# Nanobody mutations against a relaxase domain

The target is a relaxase/mobilization nuclease domain-containing protein from Eubacteriales.

Target sequence: MAVNKTINKRTNTHGAMRNCIEYVLRQDKTSELLTYVTGPYCHNEINYDLVYRTFLEEKKMWNKDTGRMYAHNIISWHKDEQITPEQAFEFGKEFAENWFSGFQTLVAVHKDKDHIHCHLVTNSVSYEDGRK

Starting nanobody, numbered sequentially rather than by an antibody scheme: QVQLQESGGGLVQPGGSLRLSCAASGSDGSILFAGWYRQAPGKQREPVAISISESNILYAEPVKGRFTISRDNAQNKVYLQMNSLKPEDTAVYYCWLLLRSSTPSSWGQGTQVTVSS

The two are predicted to dock like this:
Amino acid sequence: MAVNKTINKRTNTHGAMRNCIEYVLRQDKTSELLTYVTGPYCHNEINYDLVYRTFLEEKKMWNKDTGRMYAHNIISWHKDEQITPEQAFEFGKEFAENWFSGFQTLVAVHKDKDHIHCHLVTNSVSYEDGRK
Amino acid sequence: QVQLQESGGGLVQPGGSLRLSCAASGSDGSILFAGWYRQAPGKQREPVAISISESNILYAEPVKGRFTISRDNAQNKVYLQMNSLKPEDTAVYYCWLLLRSSTPSSWGQGTQVTVSS
Repeated sequence: MAVNKTINKRTNTHGAMRNCIEYVLRQDKTSELLTYVTGPYCHNEINYDLVYRTFLEEKKMWNKDTGRMYAHNIISWHKDEQITPEQAFEFGKEFAENWFSGFQTLVAVHKDKDHIHCHLVTNSVSYEDGRK
Repeated sequence: QVQLQESGGGLVQPGGSLRLSCAASGSDGSILFAGWYRQAPGKQREPVAISISESNILYAEPVKGRFTISRDNAQNKVYLQMNSLKPEDTAVYYCWLLLRSSTPSSWGQGTQVTVSS
């Protein structure tokens, strides 16, 4: 059964943002390197420090480094959906490009015993025009 | 290469209904993911309804309770039933599909929906 949820706590600090990005990019959860970042940064390399720094630089550039720092959405498929990690990843990339257009979004696919999870971590400040 | 064609758009009064249809051709694969997006003049394209599976559907908040996405897997068609239409629903509506046999996904050319008295 496919389920989506938004994680809505403690999104107002840099430390929380860093921890979320680091968690989503943990190698022991990502059995394949199925990671993607929307927007103009991190095209050659995706690691949590680089993603975190580009999220911060966007906030600094627009002078909007207060309030909510990021959003974390998870889309999950139960194993009975017969979805591969690669198919979930194609969905996650398209979803991030269109649902969060103009905001840098980290996409990562995790697989556990019973589920495939597509994590979406989205910056709170747009790289296009600095909107929140 | 999959080709998508939307139909069913048009001019309708506020409170009215339209049913959009999207037909896929050029592949025999069944629909894995399907969606409807829209773009109003001067705005970025935004999601309207996304079918993650046959039983799991996401709707954008402005359309919840008014719009219904559905599939016909035998005909490789996707529908958007739009009820209680409002002027702010005016946009070009685009179909998006990912077939089980195909990567990448495909987009339609769009169909205009205009809601005005």

Every structure and binding outcome here comes from computed predictions, not measurements.

## F33L, L58T and W96H

How do these mutations together affect predicted affinity? In the starting binder, Phe33 in CDR1 rests against the target's Trp77, Ile83 and Phe91. Leu58 in CDR2 meets target Asn4 and Phe95, and Trp96 in CDR3 meets target Phe91 and Glu94.

Predicted affinity falls sharply, and the variant cannot be placed reliably on the target. Each mutation shrinks a hydrophobic side chain, which may loosen the fit, but none can be blamed individually.

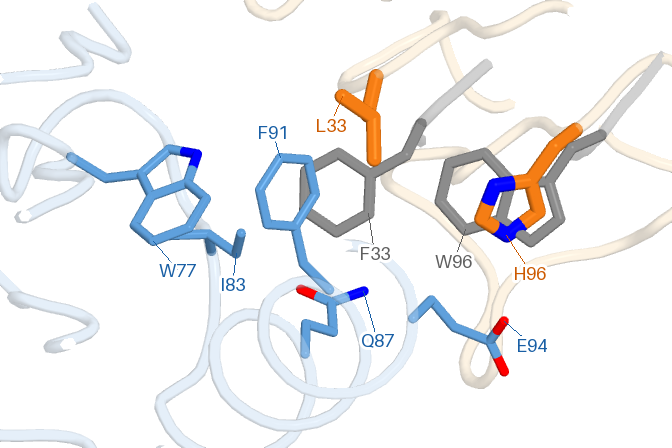
F33L and W96H near target Trp77, Ile83, Phe91 and Glu94, with old side chains gray, new ones orange and target residues blue. These views use one predicted model apiece and draw its polar contacts as dashes; some don't hold up in repeat predictions, and the text doesn't count them.

## F33R

Does the binder retain less predicted affinity with arginine replacing Phe33, the ring against target Trp77, Ile83 and Phe91?

Yes, it retains less, and its position on the target becomes uncertain. A charge is probably costly among these nonpolar neighbors.

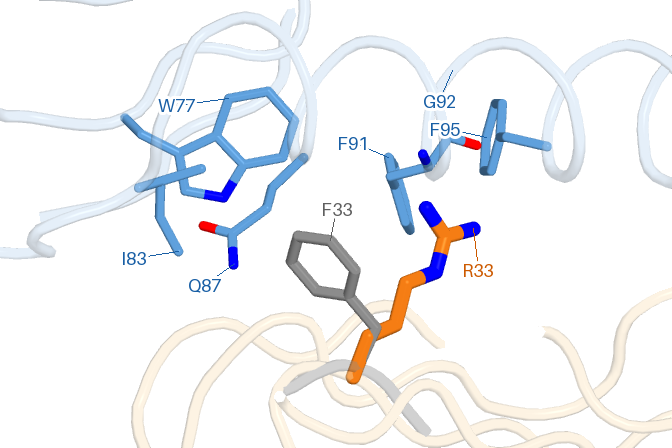
F33R overlaid on the earlier pose, near target Trp77, Ile83, Phe91 and Phe95.

## F33Y

What is the predicted effect on binding of adding a hydroxyl to that same Phe33 ring?

Negative, and strongly so. No dependable binding arrangement emerges. The hydroxyl may lack room or a polar partner among target Trp77, Ile83 and Phe91.

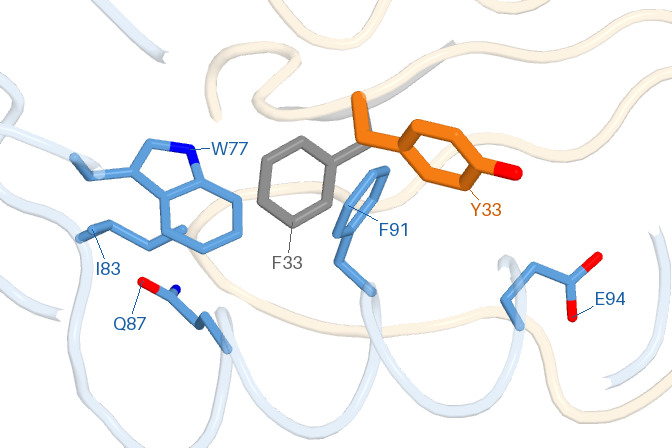
F33Y beside target Trp77, Ile83, Gln87 and Phe91.

## L58W

Would the binder be expected to stick better with tryptophan replacing Leu58, which lies against target Asn4 and Phe95?

No, predicted binding is much worse, with no trustworthy placement. The double ring is plausibly too bulky for this spot.

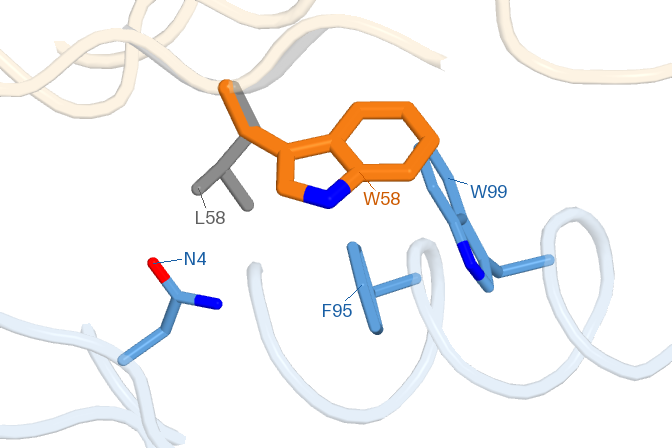
L58W overlaid on the earlier pose, near target Asn4, Phe95 and Trp99.

## L32F

How does predicted affinity respond when the binder's Leu32, a CDR1 residue touching target Ile83 and Gln87, becomes phenylalanine?

It drops steeply, and the modelled complex is unreliable. Both side chains are hydrophobic, so size or shape is the likelier problem.

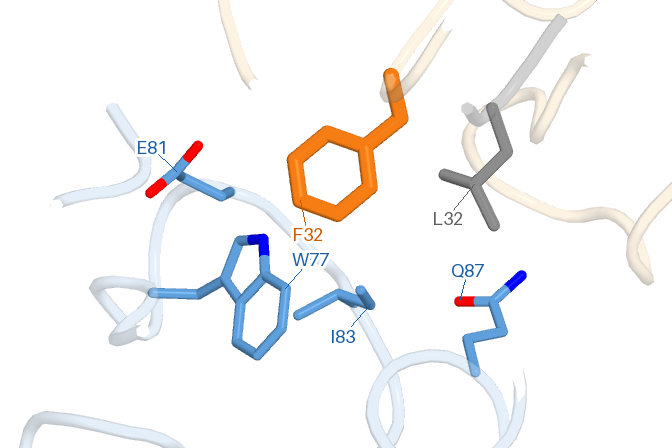
L32F near target Trp77, Glu81, Ile83 and Gln87.

## W96F

Is less predicted affinity left when phenylalanine replaces the binder's Trp96, which contacts target Phe91 and Glu94?

Yes, far less, and the binder finds no convincing position. Being aromatic is apparently not enough, and tryptophan's broader ring may be needed to cover this part of the target helix.

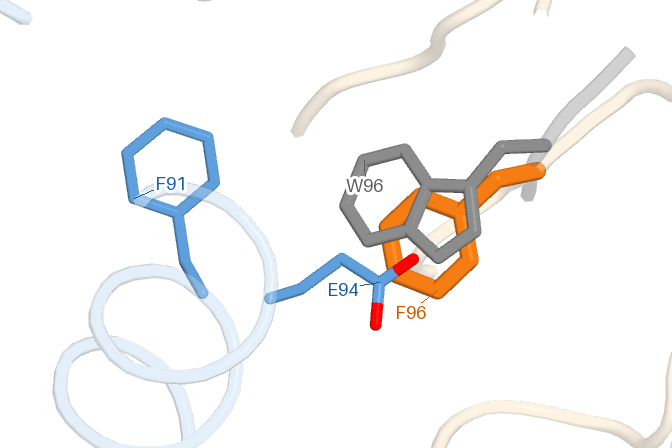
W96F beside target Phe91 and Glu94.

## L32P, F33S and L58V

What, is this combination's predicted effect on binding? The binder's Leu32 and Phe33 together cover target Trp77, Ile83, Gln87 and Phe91, while Leu58 meets Asn4 and Phe95.

Negative. The placement is again doubtful. All three mutations remove nonpolar surface, and proline may also distort CDR1, but their effects cannot be separated.

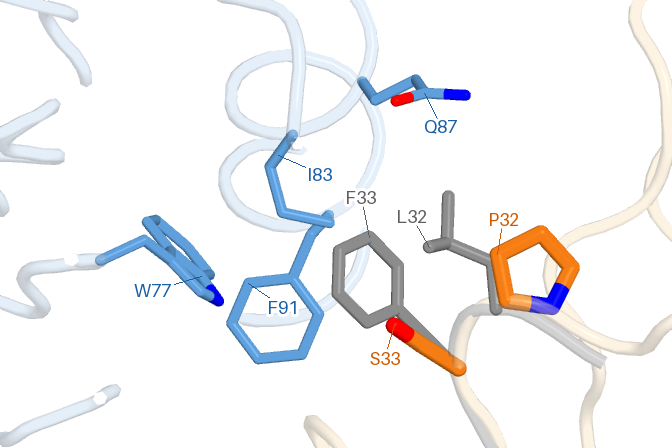
L32P and F33S overlaid on the earlier pose, near target Trp77, Ile83, Gln87 and Phe91.

## I50F, T103L and S105R

Should this set make the binder stick better? Its Ile50 in CDR2 sits against target Phe91, Phe95 and Trp99. In CDR3, Thr103 grazes target Glu90, and Ser105 has no lasting partner.

No, predicted binding stays roughly where it was, so the starting sequence remains the working design. Phe50 keeps the same aromatic neighbors, Leu103 still only grazes Glu90, and Arg105 finds no partner. The binder's framework Tyr37 gains a hydrogen bond to target Glu94, without evident net benefit.

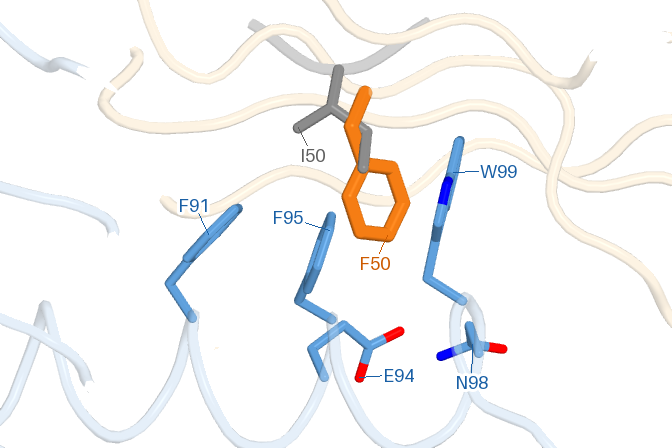
I50F near target Phe91, Phe95 and Trp99.

## P104K

What happens to predicted affinity when lysine replaces the binder's Pro104, a CDR3 residue with no consistent target contact?

It rises greatly, and this variant becomes the working design. Lys104 only brushes target Glu90, but new hydrogen bonds join the binder's Tyr37 to target Trp99 and the binder's Ser102 backbone to target Gln87. Removing proline may let CDR3 settle against the helix, and the positive charge may complement Glu90.

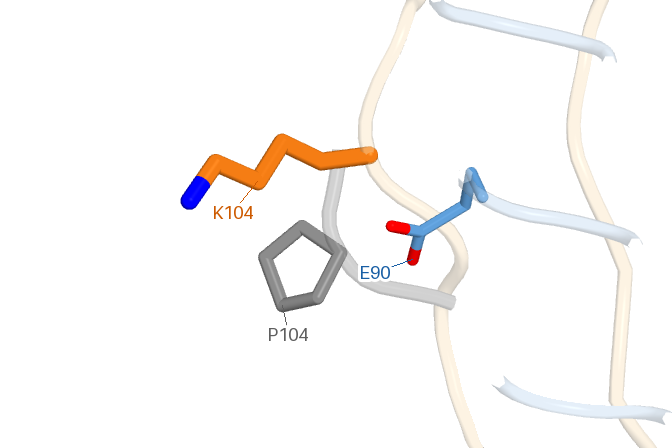
P104K near target Glu90.

## F33L, S55D and K104P

Does this variant retain less predicted affinity than the working design? Before mutation, the binder's Phe33 occupies the patch around target Phe91, Ser55 in CDR2 skims target Met1, and Lys104 brushes target Glu90.

Yes, much less, and no reliable arrangement is found. Restoring proline undoes the previous trial's mutation and probably contributes, though Leu33 and Asp55 may add costs of their own.

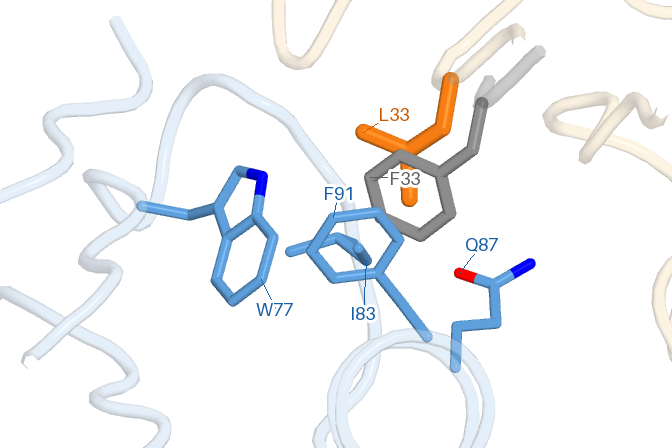
F33L among target Trp77, Ile83, Gln87 and Phe91.

## N56L

How is predicted binding affected when leucine replaces Asn56, a CDR2 residue hydrogen-bonded to the backbone of target Ala2?

Positively, and N56L joins the working design. Leucine cannot make that bond, but it lies along target Ala2, Val3 and Asn4, while the binder's Tyr37 gains close contact with target Trp99. Broader nonpolar contact with the target's N-terminal strand seems to outweigh the lost bond.

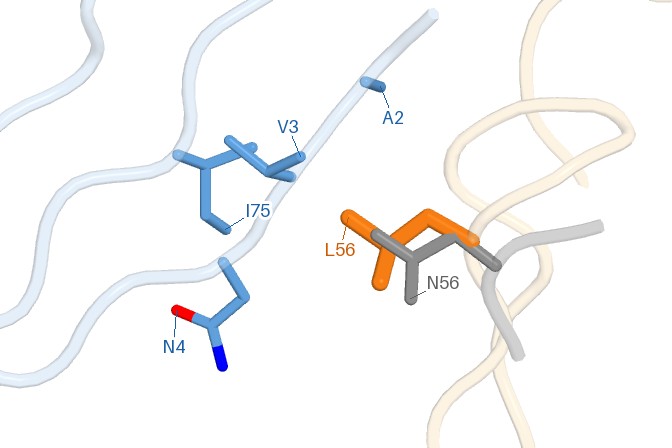
N56L alongside target Ala2, Val3, Asn4 and Ile75.

## L58I

Is the binder expected to hold on better if Leu58, now against target Phe95 and Trp99, becomes isoleucine?

No, predicted binding is about the same, and the working design keeps leucine. Ile58 meets the same rings, suggesting that this spot tolerates different branching at the same size.

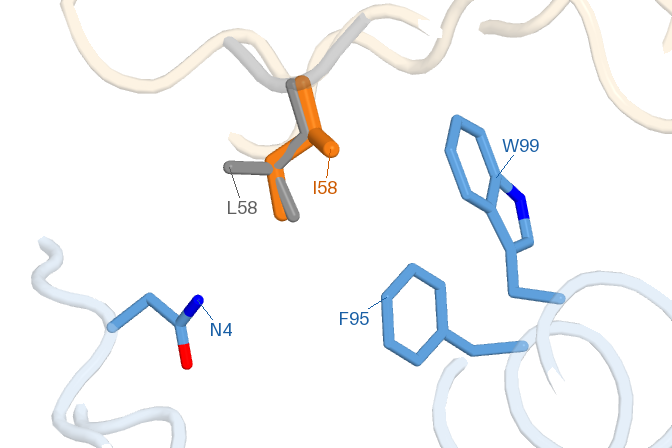
L58I near target Asn4, Phe95 and Trp99.

## G29S

What does serine do to predicted affinity in place of the binder's Gly29, a CDR1 residue with no regular target contact?

It has no discernible effect and is not carried forward. Ser29 also stays clear of the target, which probably explains the indifference.

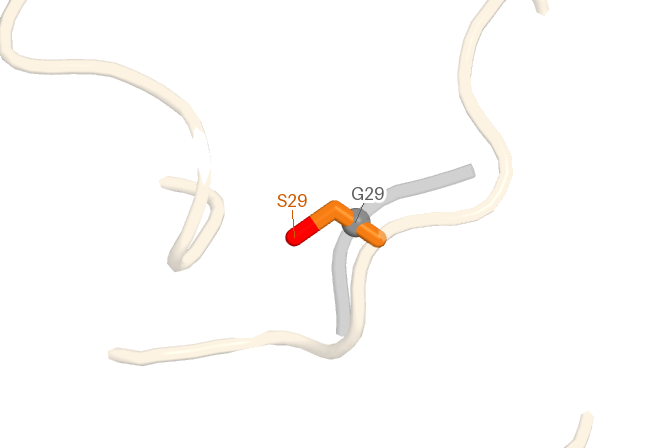
G29S, with no target residue close enough to draw.

## S53G, S55Y and Y59N

Do these CDR2 mutations leave less predicted affinity? The original contacts are all light: Ser53 with target Ala2 and Glu81, Ser55 with Met1 and Ala2, and Tyr59 with Trp99.

Yes, they leave less, and the set is dropped. Gly53 and Asn59 keep their faint contacts, but Tyr55 has none that lasts. Elsewhere, the binder's Tyr37 and Trp96 lose their snug fit against target Trp99 and Phe91, respectively. An altered CDR2 may shift the whole binder, though no single mutation is isolated.

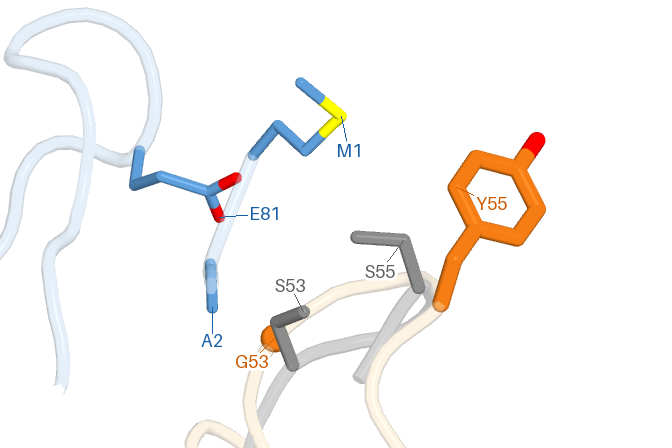
S53G and S55Y near target Met1, Ala2 and Glu81.

## L32Y

What is the verdict on predicted binding when tyrosine replaces the binder's Leu32, still against target Ile83 and Gln87?

Negative, by a wide margin, so leucine stays. Tyr32 keeps those neighbors and adds hydrogen bonds to the backbone of target Glu81 and Ile83, while the binder's Gln44 bonds to target Ser101. However, the binder's Phe33 loses target Trp77, and Tyr37 loses both its bond and its close fit to target Trp99. As with phenylalanine, the ring may be too large here, displacing more valuable contacts.

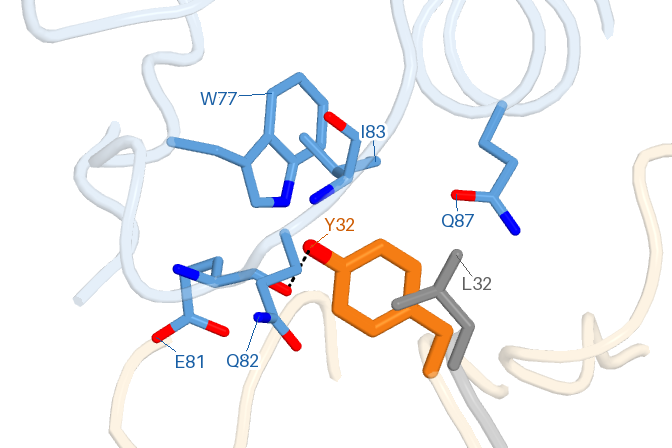
L32Y near target Trp77, Glu81, Ile83 and Gln87.

## F33I, L58I and Y59F

Would these mutations together make the binder stick better? Its Phe33 currently contacts target Trp77 and Phe91, Leu58 contacts Phe95 and Trp99, and Tyr59 just reaches Trp99.

Yes, predicted binding improves, and all three enter the working design. Ile33 keeps Phe91 but not Trp77, while Ile58 and Phe59 keep their predecessors' partners. These contacts do not explain the gain. L58I alone was neutral, which points toward F33I, Y59F or the combination.

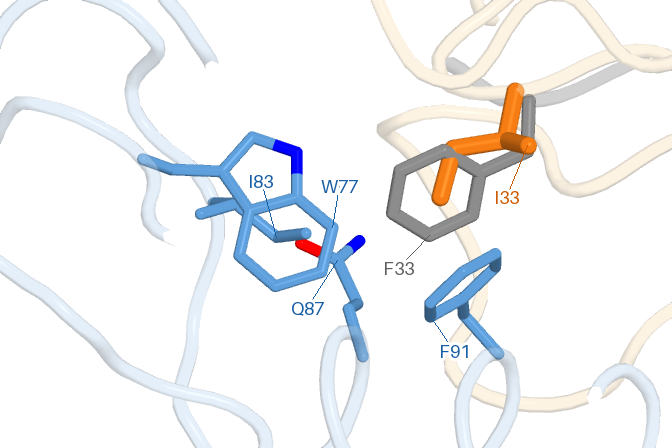
F33I among target Trp77, Ile83, Gln87 and Phe91.

## The final design

The best design overall carries F33I, N56L, L58I, Y59F and P104K. It is predicted to bind far better than the starting nanobody, through a confidently modelled interface.

Final sequence: QVQLQESGGGLVQPGGSLRLSCAASGSDGSILIAGWYRQAPGKQREPVAISISESLIIFAEPVKGRFTISRDNAQNKVYLQMNSLKPEDTAVYYCWLLLRSSTKSSWGQGTQVTVSS

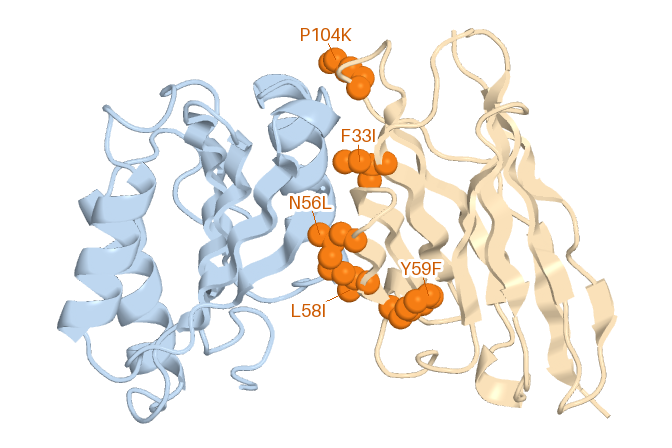
The final complex, with the target pale blue, the binder pale orange and side chains that differ from the start as orange spheres.

## What does this target want from a binder?

The predictions favor well-fitted hydrophobic side chains over the target's helical Phe91, Phe95 and Trp99. The binder supplies Ile33, Ile50, Ile52, Ile58 and Trp96, with framework Tyr37 and Pro47 covering target Asn98 and Trp99. Position 96 prefers tryptophan, position 58 accepts leucine or isoleucine, and position 33 suits phenylalanine or, in the final combination, isoleucine.

At the edges, the predictions favor Leu32 against target Ile83 and Gln87, Leu56 along the N-terminal strand, and lysine over proline at 104. In the final model, CDR3 provides polar contacts, with Arg100, Ser102 and Ser105 hydrogen-bonding to target Glu81, Gln87 and Glu90.

The predictions disfavor aromatic rings at binder position 32, arginine or tyrosine at 33, tryptophan at 58 and phenylalanine at 96. They also caution against gaining hydrogen bonds at the expense of contact with the target's aromatic residues.